Side-chain substitutions in an antibody Fv against a bacterial nucleotidyltransferase domain

A protein surface that mixes charged and nonpolar groups poses a double problem. Its charges give up water when a binder covers them and need polar partners in return, while its nonpolar patches call for side chains of matching shape. The site studied here, on a nucleotidyltransferase domain-containing protein from Bacillota, presented both kinds of group along a helix and the nearby loops.

Target sequence: MQANLSEARNNLKNKLLANACVVISEIQKANLNNLLEIGLFGSLACNTFTCNSDADIYLVFDESIPDRTVKGMLRSIAEENNCDIVFINSSSLYKDNPDLLAAEILKNRIILWRKC

Starting Fv: VH: QVQLQQSDAELVKPGASVKISCKASGYTFTSYGMHWAKQKPEQGLEWIGYIDPGSGGTKYNEKFKGKATLTADKSSSTAYMQLNSLTSEDSAVYFCKRSKGSHWGQGTTLTVSS VL: DIQMTQSPASLSVSVGETVTITCRASENVYAQLAWYQQKQGKSPQLLVYAASVLADGVPSRFSGSGSGTQYSLKINSLQSEDFGSYYCQHKYQIPRTFGGGTRLEIK

Modelled complex:
Amino acid sequence: MQANLSEARNNLKNKLLANACVVISEIQKANLNNLLEIGLFGSLACNTFTCNSDADIYLVFDESIPDRTVKGMLRSIAEENNCDIVFINSSSLYKDNPDLLAAEILKNRIILWRKC
Amino acid sequence: QVQLQQSDAELVKPGASVKISCKASGYTFTSYGMHWAKQKPEQGLEWIGYIDPGSGGTKYNEKFKGKATLTADKSSSTAYMQLNSLTSEDSAVYFCKRSKGSHWGQGTTLTVSS
Amino acid sequence: DIQMTQSPASLSVSVGETVTITCRASENVYAQLAWYQQKQGKSPQLLVYAASVLADGVPSRFSGSGSGTQYSLKINSLQSEDFGSYYCQHKYQIPRTFGGGTRLEIK
């Protein structure tokens, strides 16, 4: 019984990660010039996810986030793969008094890709 | 295998109400939203609305507010759409569709006949 | 509401030809656009989402493109199973309106 419950939770975690991997792959195909970092945050990153959770993906950009057309394309990809996606520039992420979004990301983020 | 099984065709009189069901199987019902669409003969598709089965939260096309009510029963993995105050304009095929992928119900034909 | 205008409304073509169907939005939908195929008597099936991403299992002869208010679905080397109706849908805001459809018929 306990092994079956642990296996079921691992299967859900792997599903959420697989969904995120598809989204990340499609993002990388877009060759976004100023993309610095891709990672996970929120319930998946904190290991507090439930059967109702989506994978929360964040993208960090140098200087400015993408225009609305690029963001719209990325949101549509995320929605189709049961993921939430957010965009932040590095100056907003690392400022001395981070806003709510930056604080949420930094709390327990998992970095999946970073520009060297 | 993901399946969405809709209830059988309905023949009803004007002024009545009908409740169309969409029973989900092969996936976790509460993990995906459920959309509803209307298709009249010789006409295109109209989006009716959406329900989040986990929370019960809904969003509607303004055209269908008051006409359609979306609900979901987590215990039976079934989404419902109730259509009220039926007129001949409501005669159509109605589809449920899961939010991700290409998973549609088979359609439910509603005929409103005087 | 955002209106989606498809053209042509119908098209008569032969197997092996290349077809382009267009969809014009009344305002920018920021690439949040899907294409569906519907065979007579069947439910619609997703072909393309995010304007250009092919859905799982869709043959590579299908492709989507466009941005802003103008989007296209292209079918290269048409096959007999490709005849049917095609719809675009924006997913930018509520309501998520469909185009009026394009019926693709064998010549």
């Amino acid at each position: 019984m306990q092994a079956n419950l642990s296996e079921a939770r691992n299967n859900l975690k792997n599903k959420l990660l697989a969904n995120a991997c598809v989204v990340i792959s499609e993002i990388q195909k877009a060759n976004l010039n100023n993309l610095l970092e891709i990672g996970l945050f929120g319930s998946l990153a904190c290991n507090t996810f439930t059967c109702n959770s989506d994978a929360d993906i964040y993208l960090v950009f140098d200087e400015s986030i993408p225009d609305r057309t690029v963001k719209g394309m990325l949101r549509s990809i995320a929605e189709e793969n049961n993921c939430d996606i957010v965009f932040i520039n590095s100056s907003s992420l690392y400022k001395d008094n981070p806003d709510l979004l930056a604080a949420e990301i930094l709390k327990n983020r998992i970095i999946l890709w970073r520009k060297c | 295998q993901v399946q969405l099984q809709q209830s059988d065709a309905e023949l009803v009189k004007p002024g009545a109400s009908v409740k169309i069901s969409c029973k989900a199987s092969g996936y976790t019902f509460t993990s995906y939203g459920m959309h509803w669409a209307k298709q009249k003969p010789e006409q295109g598709l109209e989006w009716i609305g959406y329900i989040d089965p986990g929370s019960g939260g809904t969003k509607y096309n303004e055209k269908f507010k008051g006409k359609a009510t979306l609900t979901a029963d987590k215990s039976s993995s079934t989404a419902y759409m109730q259509l009220n105050s039926l007129t001949s304009e409501d005669s159509a095929v109605y589809f449920c569709k899961r939010s991700k992928g290409s998973h549609w119900g088979q359609g439910t034909t509603l005929t409103v006949s005087s | 509401d955002i209106q989606m205008t498809q053209s042509p409304a119908s098209l008569s073509v032969s197997v092996g030809e290349t077809v382009t169907i267009t969809c014009r939005a009344s305002e920018n939908v920021y690439a949040q656009l899907a294409w569906y195929q519907q065979k007579q008597g069947k439910s619609p099936q997703l072909l393309v989402y995010a304007a250009s991403v092919l859905a799982d299992g869709v043959p590579s002869r299908f492709s989507g493109s466009g941005s802003g208010t103008q989007y296209s679905l292209k079918i290269n080397s048409l096959q007999s199973e490709d005849f049917g109706s095609y719809y675009c849908q924006h997913k930018y805001q509520i309501p998520r309106t469909f185009g009026g459809g394009t019926r693709l018929e064998i010549k």

All structures and binding changes came from computation on predicted interfaces, and none was measured. Residues are numbered sequentially along each chain, not by an antibody numbering scheme. Binder residues carry the prefix VH or VL, and unprefixed residues belong to the target. Each design was built on and compared with the best one so far, called the reference, which was initially the starting Fv.

Design 1. VH Tyr32Lys + VL Tyr92Glu was predicted to strengthen binding greatly. In CDR-H1, a tyrosine resting against Asn82 gave way to a lysine that formed a salt bridge with Asp54. In CDR-L3, the tyrosine's hydrogen bond to Arg68 became a salt bridge from glutamate. Nearby, VH Ser31 traded a hydrogen bond to the Cys51 backbone for packing on Asn52. Pairing opposite charges probably explained the gain, although the share of each substitution was unknown. Both were carried forward in the new reference.

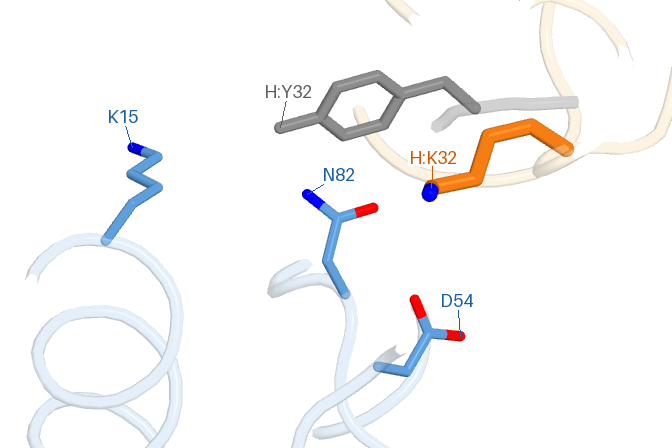
VH Tyr32Lys near Lys15, Asp54 and Asn82, with the old side chain in gray, the new one in orange and target residues in blue. These views use one predicted model apiece and draw its polar contacts as dashes; only those that persist from model to model count as bonds in the text.

Design 2. The predicted effect of VH Arg98Ser was strongly negative. This CDR-H3 arginine had only grazed Asn82, and serine made no lasting contact. Although VH Ser102 gained a hydrogen bond to Glu80, VH Lys100 lost a salt bridge to Asp84 and VH Ser31 left Asn52. The arginine may therefore have mattered indirectly, by holding the neighboring loop residues in position.

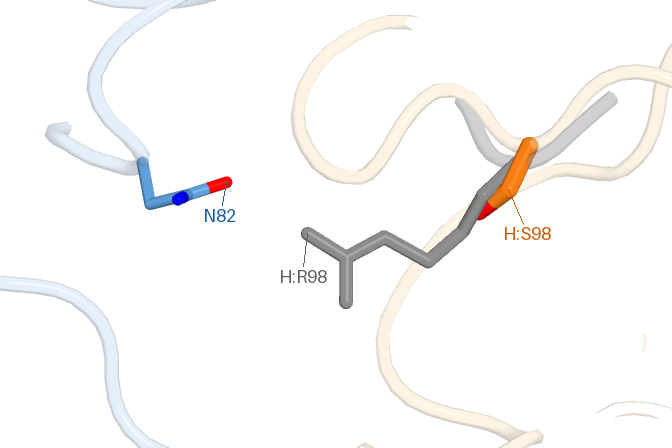
VH Arg98Ser beside Asn82.

Design 3. VH Lys100Tyr + VL Ala31Thr + VL Gln32Tyr + VL Ala50Tyr was predicted to impair binding severely, and the complex could not be modelled reliably. In the reference, VH Lys100 bridged Asp54 and Asp84, a role that neutral tyrosine could not fill. The three VL residues had lain against the helix at Gly72, Met73 and Ile77, where added bulk may have been hard to accommodate. Lost charge and crowding were both plausible causes.

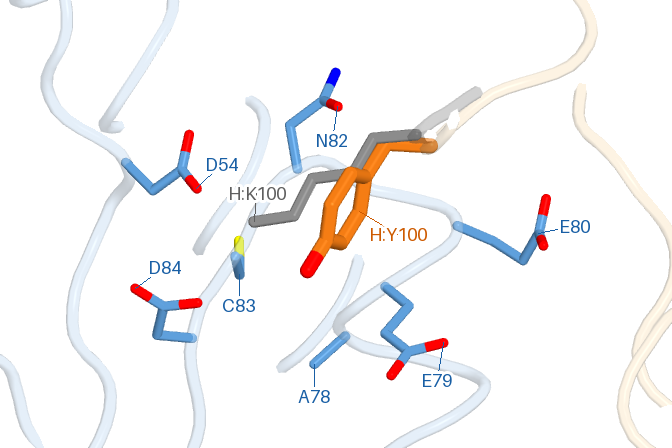
VH Lys100Tyr among target residues including Asp54, Glu79, Asn82 and Asp84.

Design 4. VH Lys100Arg + VH Gly101Asp was predicted to weaken binding. Arginine kept the salt bridges to Asp54 and Asp84 and added a hydrogen bond to the Cys83 backbone. Aspartate formed a hydrogen bond to Asn82, where glycine had merely brushed Glu79 and Glu80. The new bonds did not account for the loss, but placing a carboxylate near these glutamates, or removing a flexible glycine from CDR-H3, could have done so.

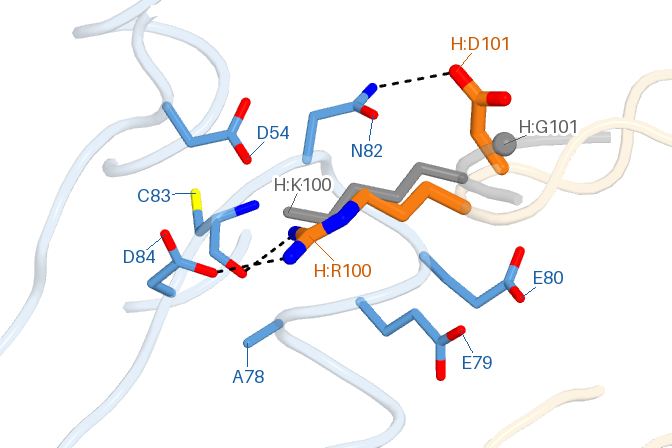
VH Lys100Arg + VH Gly101Asp with Asp54, Glu79, Glu80, Asn82, Cys83 and Asp84.

Design 5. For VH Ser31Met + VH Lys100Leu + VL Val53Leu + VL Lys91Ser, the predicted effect was large and negative, with no dependable binding geometry. Two lysines that paired with acids were removed together: VH Lys100 at Asp54 and Asp84, and VL Lys91 at Glu80. Leaving those carboxylates without partners was a likely cost. The larger side chains replacing VH Ser31, at Asn52, and VL Val53, at Glu26 and Ile77, could not be judged separately.

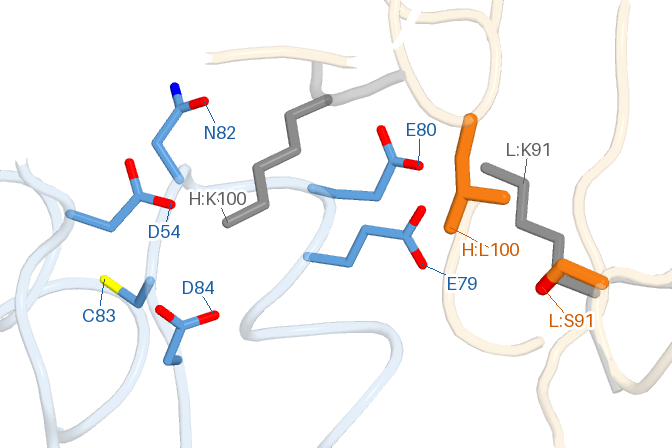
VH Lys100Leu and VL Lys91Ser overlaid on the reference complex, near Asp54, Glu80 and Asp84.

Design 6. VL Tyr30Gln alone was predicted to weaken binding sharply, leaving the Fv without a well-defined placement. The CDR-L1 tyrosine had packed against Arg68 and Thr69. An aromatic ring offers a broad, rigid face to an arginine side chain, and flexible, polar glutamine was presumably a poor replacement for that surface.

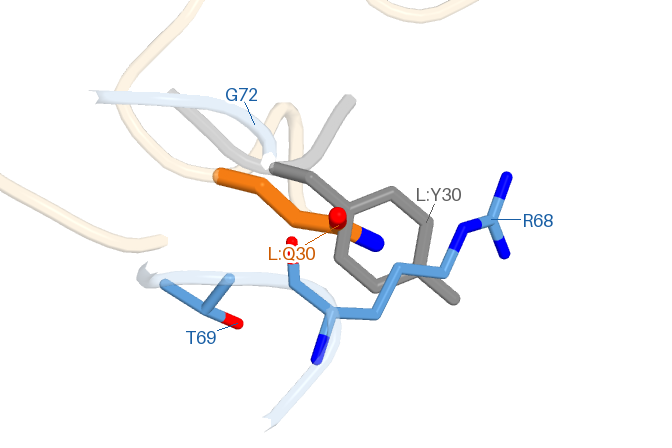
VL Tyr30Gln next to Arg68, Thr69 and Gly72.

Design 7. VL Ala31Arg + VL Ala50Leu was predicted to impair binding greatly, and no reliable complex emerged. Both alanines had touched Met73, and VL Ala50 in CDR-L2 also reached Ile77. Arginine brought a charge to this nonpolar patch, while leucine may have been too large for the space against the helix. Either could have been responsible.

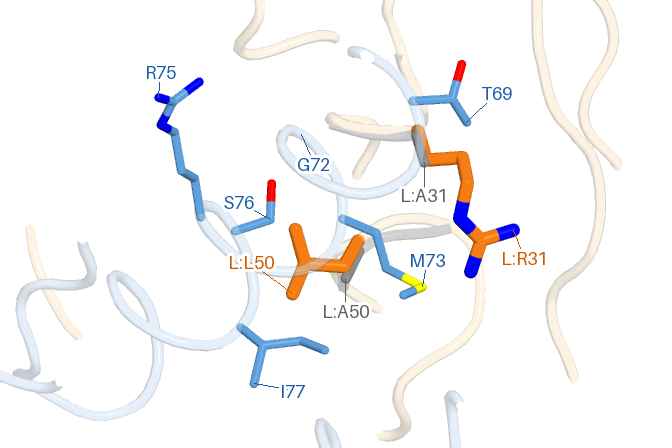
VL Ala31Arg + VL Ala50Leu superimposed on the reference complex, with Thr69, Met73, Arg75 and Ile77.

Design 8. VH Lys100Arg by itself was predicted to leave binding essentially unchanged, and lysine was retained. Arginine preserved the salt bridges to Asp54 and Asp84 and the packing on Glu79 and Asn82, while its extra hydrogen bond to the Cys83 backbone brought no evident benefit. Either cation thus appeared suitable. The comparison also pointed to VH Gly101Asp as the liability in design 4.

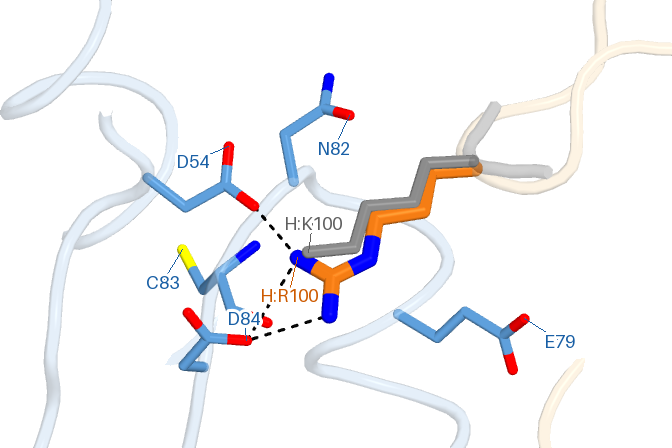
VH Lys100Arg with Asp54, Glu79, Asn82, Cys83 and Asp84.

Design 9. VL Tyr49Arg had a strongly negative predicted effect, and the model found no convincing arrangement of the complex. Although a framework residue, the tyrosine had packed on Ile77 and Glu80 and hydrogen-bonded to Asn81. Arginine might in principle pair with Glu80, but it apparently could not replace a ring that covered nonpolar surface while presenting a hydroxyl group.

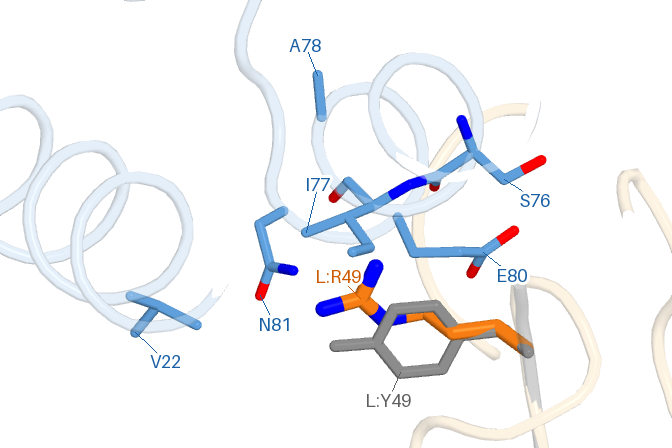
VL Tyr49Arg placed on the reference complex, near Ile77, Glu80 and Asn81.

Design 10. VH Thr28Leu + VH Ser102Ala + VL Tyr30Ser + VL Tyr49Asp was predicted to weaken binding substantially, with no trustworthy structure to inspect. The VH substitutions altered packing at Cys51 and a marginal contact with Glu80. The VL substitutions removed both tyrosines that had proved sensitive individually, and put an acid near Glu80. Losing the rings was probably enough, so little could be learned about the VH positions.

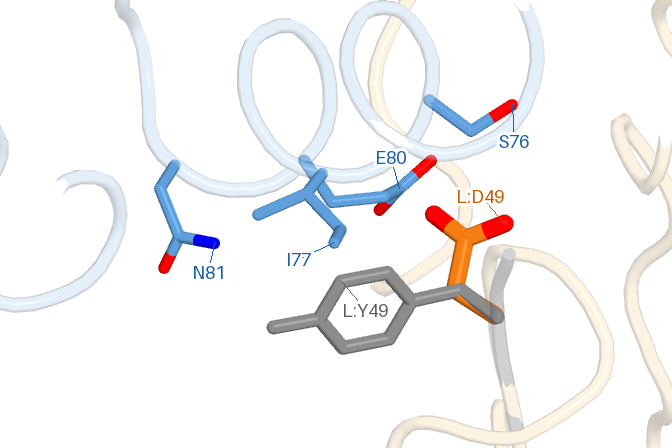
VL Tyr49Asp overlaid on the reference complex, with Ser76, Ile77, Glu80 and Asn81.

Design 11. A large negative effect was predicted for VH Ser31Glu + VL Tyr30Ile + VL Ala50Pro + VL Arg96Trp, and the binding geometry became uncertain. Tryptophan could not maintain the CDR-L3 salt bridge to Glu79, and isoleucine lacked the ring that had lain on Arg68 and Thr69. Proline may also have distorted CDR-L2 at Met73 and Ile77, while glutamate introduced a charge beside Asn52. No single cause could be assigned.

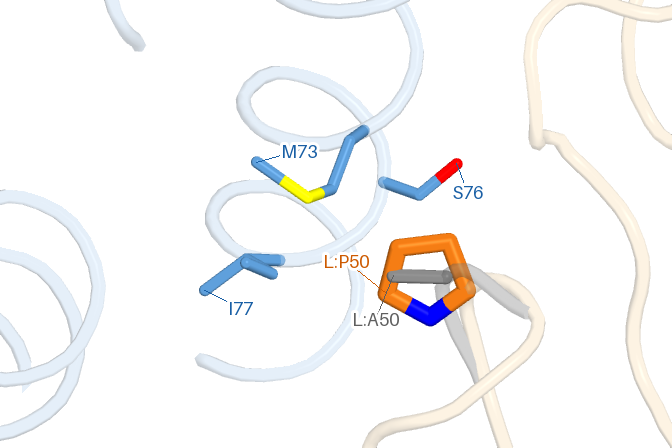
VL Ala50Pro set onto the reference complex, beside Met73, Ser76 and Ile77.

Design 12. VH Ser99His was predicted to improve binding. Like the serine before it, histidine made only glancing contact with Glu79, so direct interaction did not explain the gain. However, VL Lys91 acquired a salt bridge to Glu79, suggesting that the larger CDR-H3 residue adjusted the surrounding side chains. This design became the reference.

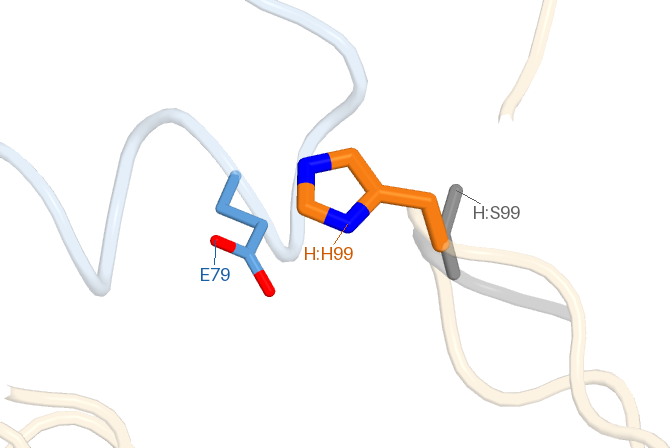
VH Ser99His near Glu79.

Design 13. VL Ala31Leu + VL Gln32Lys + VL Ala51Gly + VL Val53Ile was predicted to strengthen binding. Leucine extended the contact at Met73 to Thr69, and isoleucine reached Glu26 as well as Ile77. Lysine still lay on Gly72, though close to the like charge of Arg75, and VL position 51 remained out of contact. Elsewhere, VH Thr28 gained packing and a hydrogen bond to the backbone at Cys51, while VL Leu46 left Glu80, VL Ala50 left Ile77, and VL Lys91 lost its bridge to Glu79. Fuller nonpolar packing may have outweighed these costs, but no substitution was isolated. All four entered the reference.

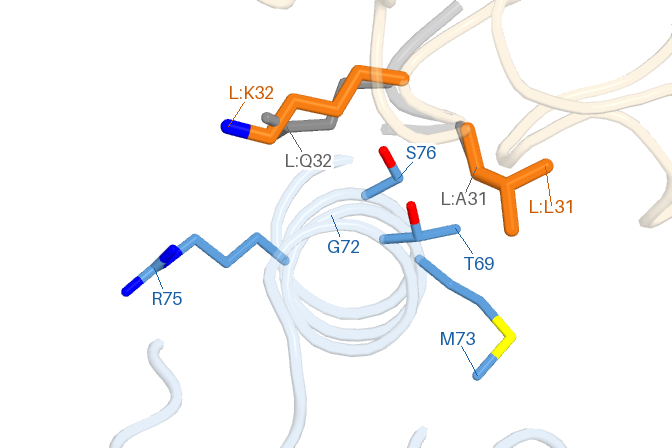
VL Ala31Leu + VL Gln32Lys with Thr69, Gly72, Met73, Arg75 and Ser76.

Design 14. VL Leu31Trp was predicted to impair binding markedly. Leucine had packed on Thr69 and Met73, whereas the larger indole scarcely reached Met73. Contacts shifted across the interface: VH His99 settled on Glu79 and VL Ala50 regained Ile77, but VH Thr28 exchanged its hold on Cys51 for a backbone hydrogen bond to Asn52, and VH Ser31 left Asn52. The ring probably did not fit and displaced the Fv.

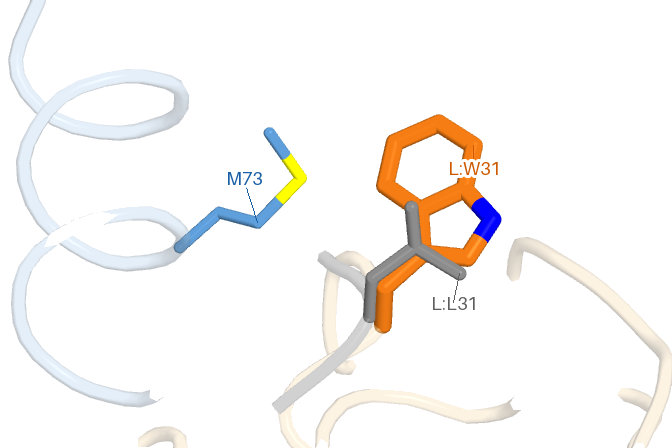
VL Leu31Trp near Met73, with the reference binder overlaid on the new complex.

Design 15. The predicted effect of VH Arg98Gln + VL Asn28His was negative. In the current reference, VH Arg98 hydrogen-bonded to Asn82 and VL Asn28 lightly touched Thr69. Neither replacement kept a stable contact. Design 2 made the arginine the likelier source of the loss, although a contribution from the histidine could not be excluded.

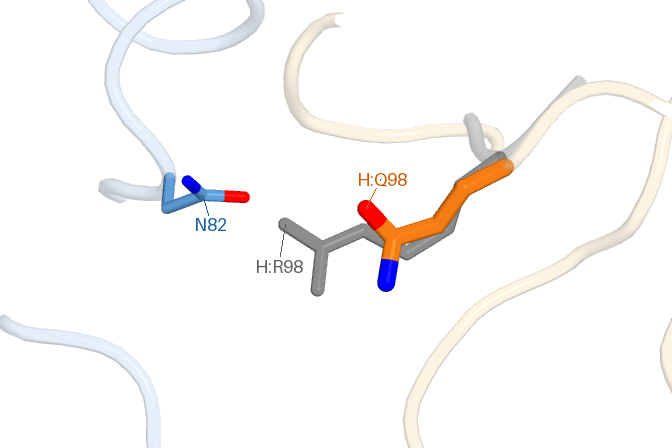
VH Arg98Gln beside Asn82.

Design 16. VH Gly26Gln + VL Tyr49Lys was predicted to weaken binding severely, and no credible complex was obtained. The glycine had been at the fringe, just reaching Lys15, whereas the tyrosine had engaged Ile77, Glu80 and Asn81. As in design 9, a flexible cation seemed unable to stand in for the ring, though the VH substitution was not tested alone.

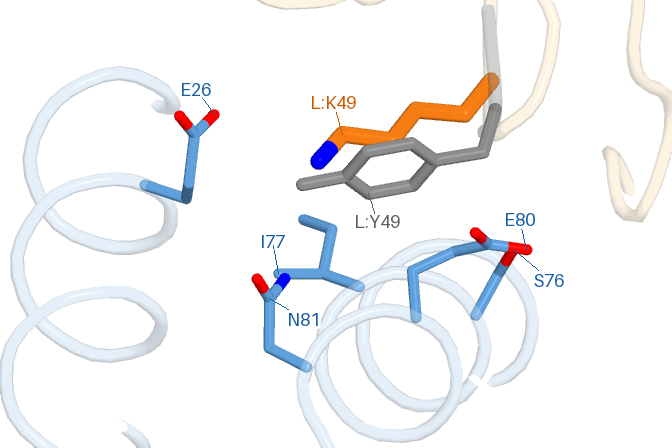
VL Tyr49Lys with Glu26, Ser76, Ile77, Glu80 and Asn81.

Design 17. VL Leu31Thr was predicted to impair binding. Threonine replaced the packing on Thr69 and Met73 with hydrogen bonds to their backbone. Because helical backbone groups are largely satisfied already, those bonds probably repaid less than the lost nonpolar contact. Together with the tryptophan result, this suggested a preference for a medium-sized aliphatic side chain.

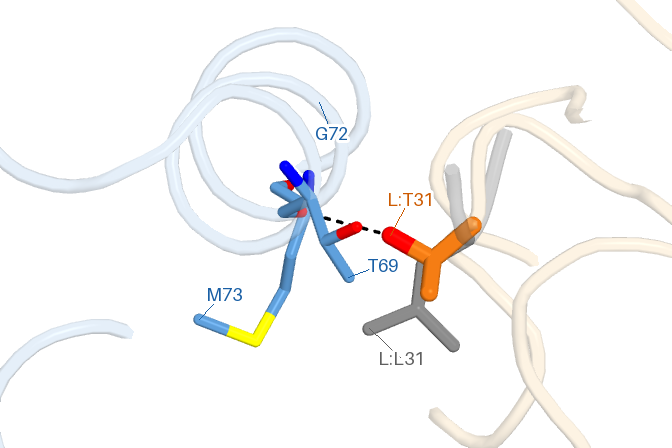
VL Leu31Thr against Thr69, Gly72 and Met73.

Design 18. VH Thr28Gln + VH Thr30Ser had a neutral predicted effect and was not retained. Glutamine still packed on Cys51 and Asn52, but hydrogen-bonded to Asn52 instead of the Cys51 backbone. At VH position 30, both residues only skimmed Asn52. One polar contact had apparently been exchanged for another of similar value.

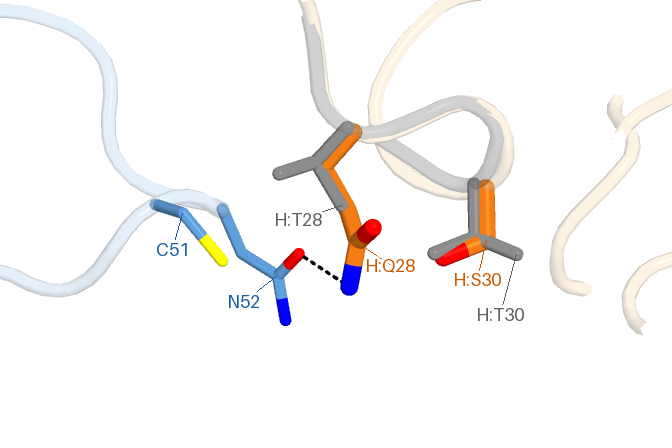
VH Thr28Gln + VH Thr30Ser beside Cys51 and Asn52.

Design 13 was the best overall. It combined VH Tyr32Lys + VH Ser99His with VL Ala31Leu + VL Gln32Lys + VL Ala51Gly + VL Val53Ile + VL Tyr92Glu. Its interface was modelled with confidence, and it was predicted to bind far more strongly than the starting Fv.

Final Fv: VH: QVQLQQSDAELVKPGASVKISCKASGYTFTSKGMHWAKQKPEQGLEWIGYIDPGSGGTKYNEKFKGKATLTADKSSSTAYMQLNSLTSEDSAVYFCKRHKGSHWGQGTTLTVSS VL: DIQMTQSPASLSVSVGETVTITCRASENVYLKLAWYQQKQGKSPQLLVYAGSILADGVPSRFSGSGSGTQYSLKINSLQSEDFGSYYCQHKEQIPRTFGGGTRLEIK

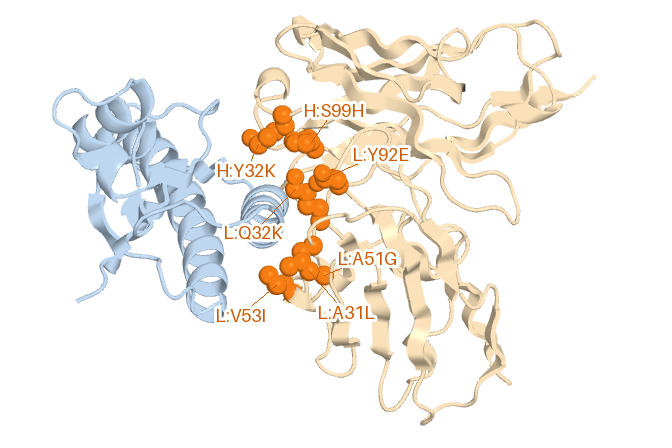
The final complex, with the target in pale blue, the binder in pale orange and side chains that differ from the start as orange spheres.

For this target, the predictions favored complementary charges: lysine at VH 32 facing Asp54, lysine or arginine at VH 100 between Asp54 and Asp84, VL Lys91 and VL Arg96 opposite Glu80 and Glu79, and glutamate at VL 92 opposite Arg68. In CDR-H3 they also favored arginine at VH 98, histidine at VH 99 and glycine at VH 101. Along the helix, they favored tyrosines at VL 30 and VL 49 and leucine at VL 31, with alanine at VL 50 and isoleucine at VL 53 completing the packing on Met73 and Ile77. The CDR-H1 edge at Cys51 and Asn52 tolerated an exchange of neutral polar residues. The changes to avoid were replacing either tyrosine, removing the cations that faced the acids, introducing aspartate at VH 101, and making VL 31 either very bulky or polar.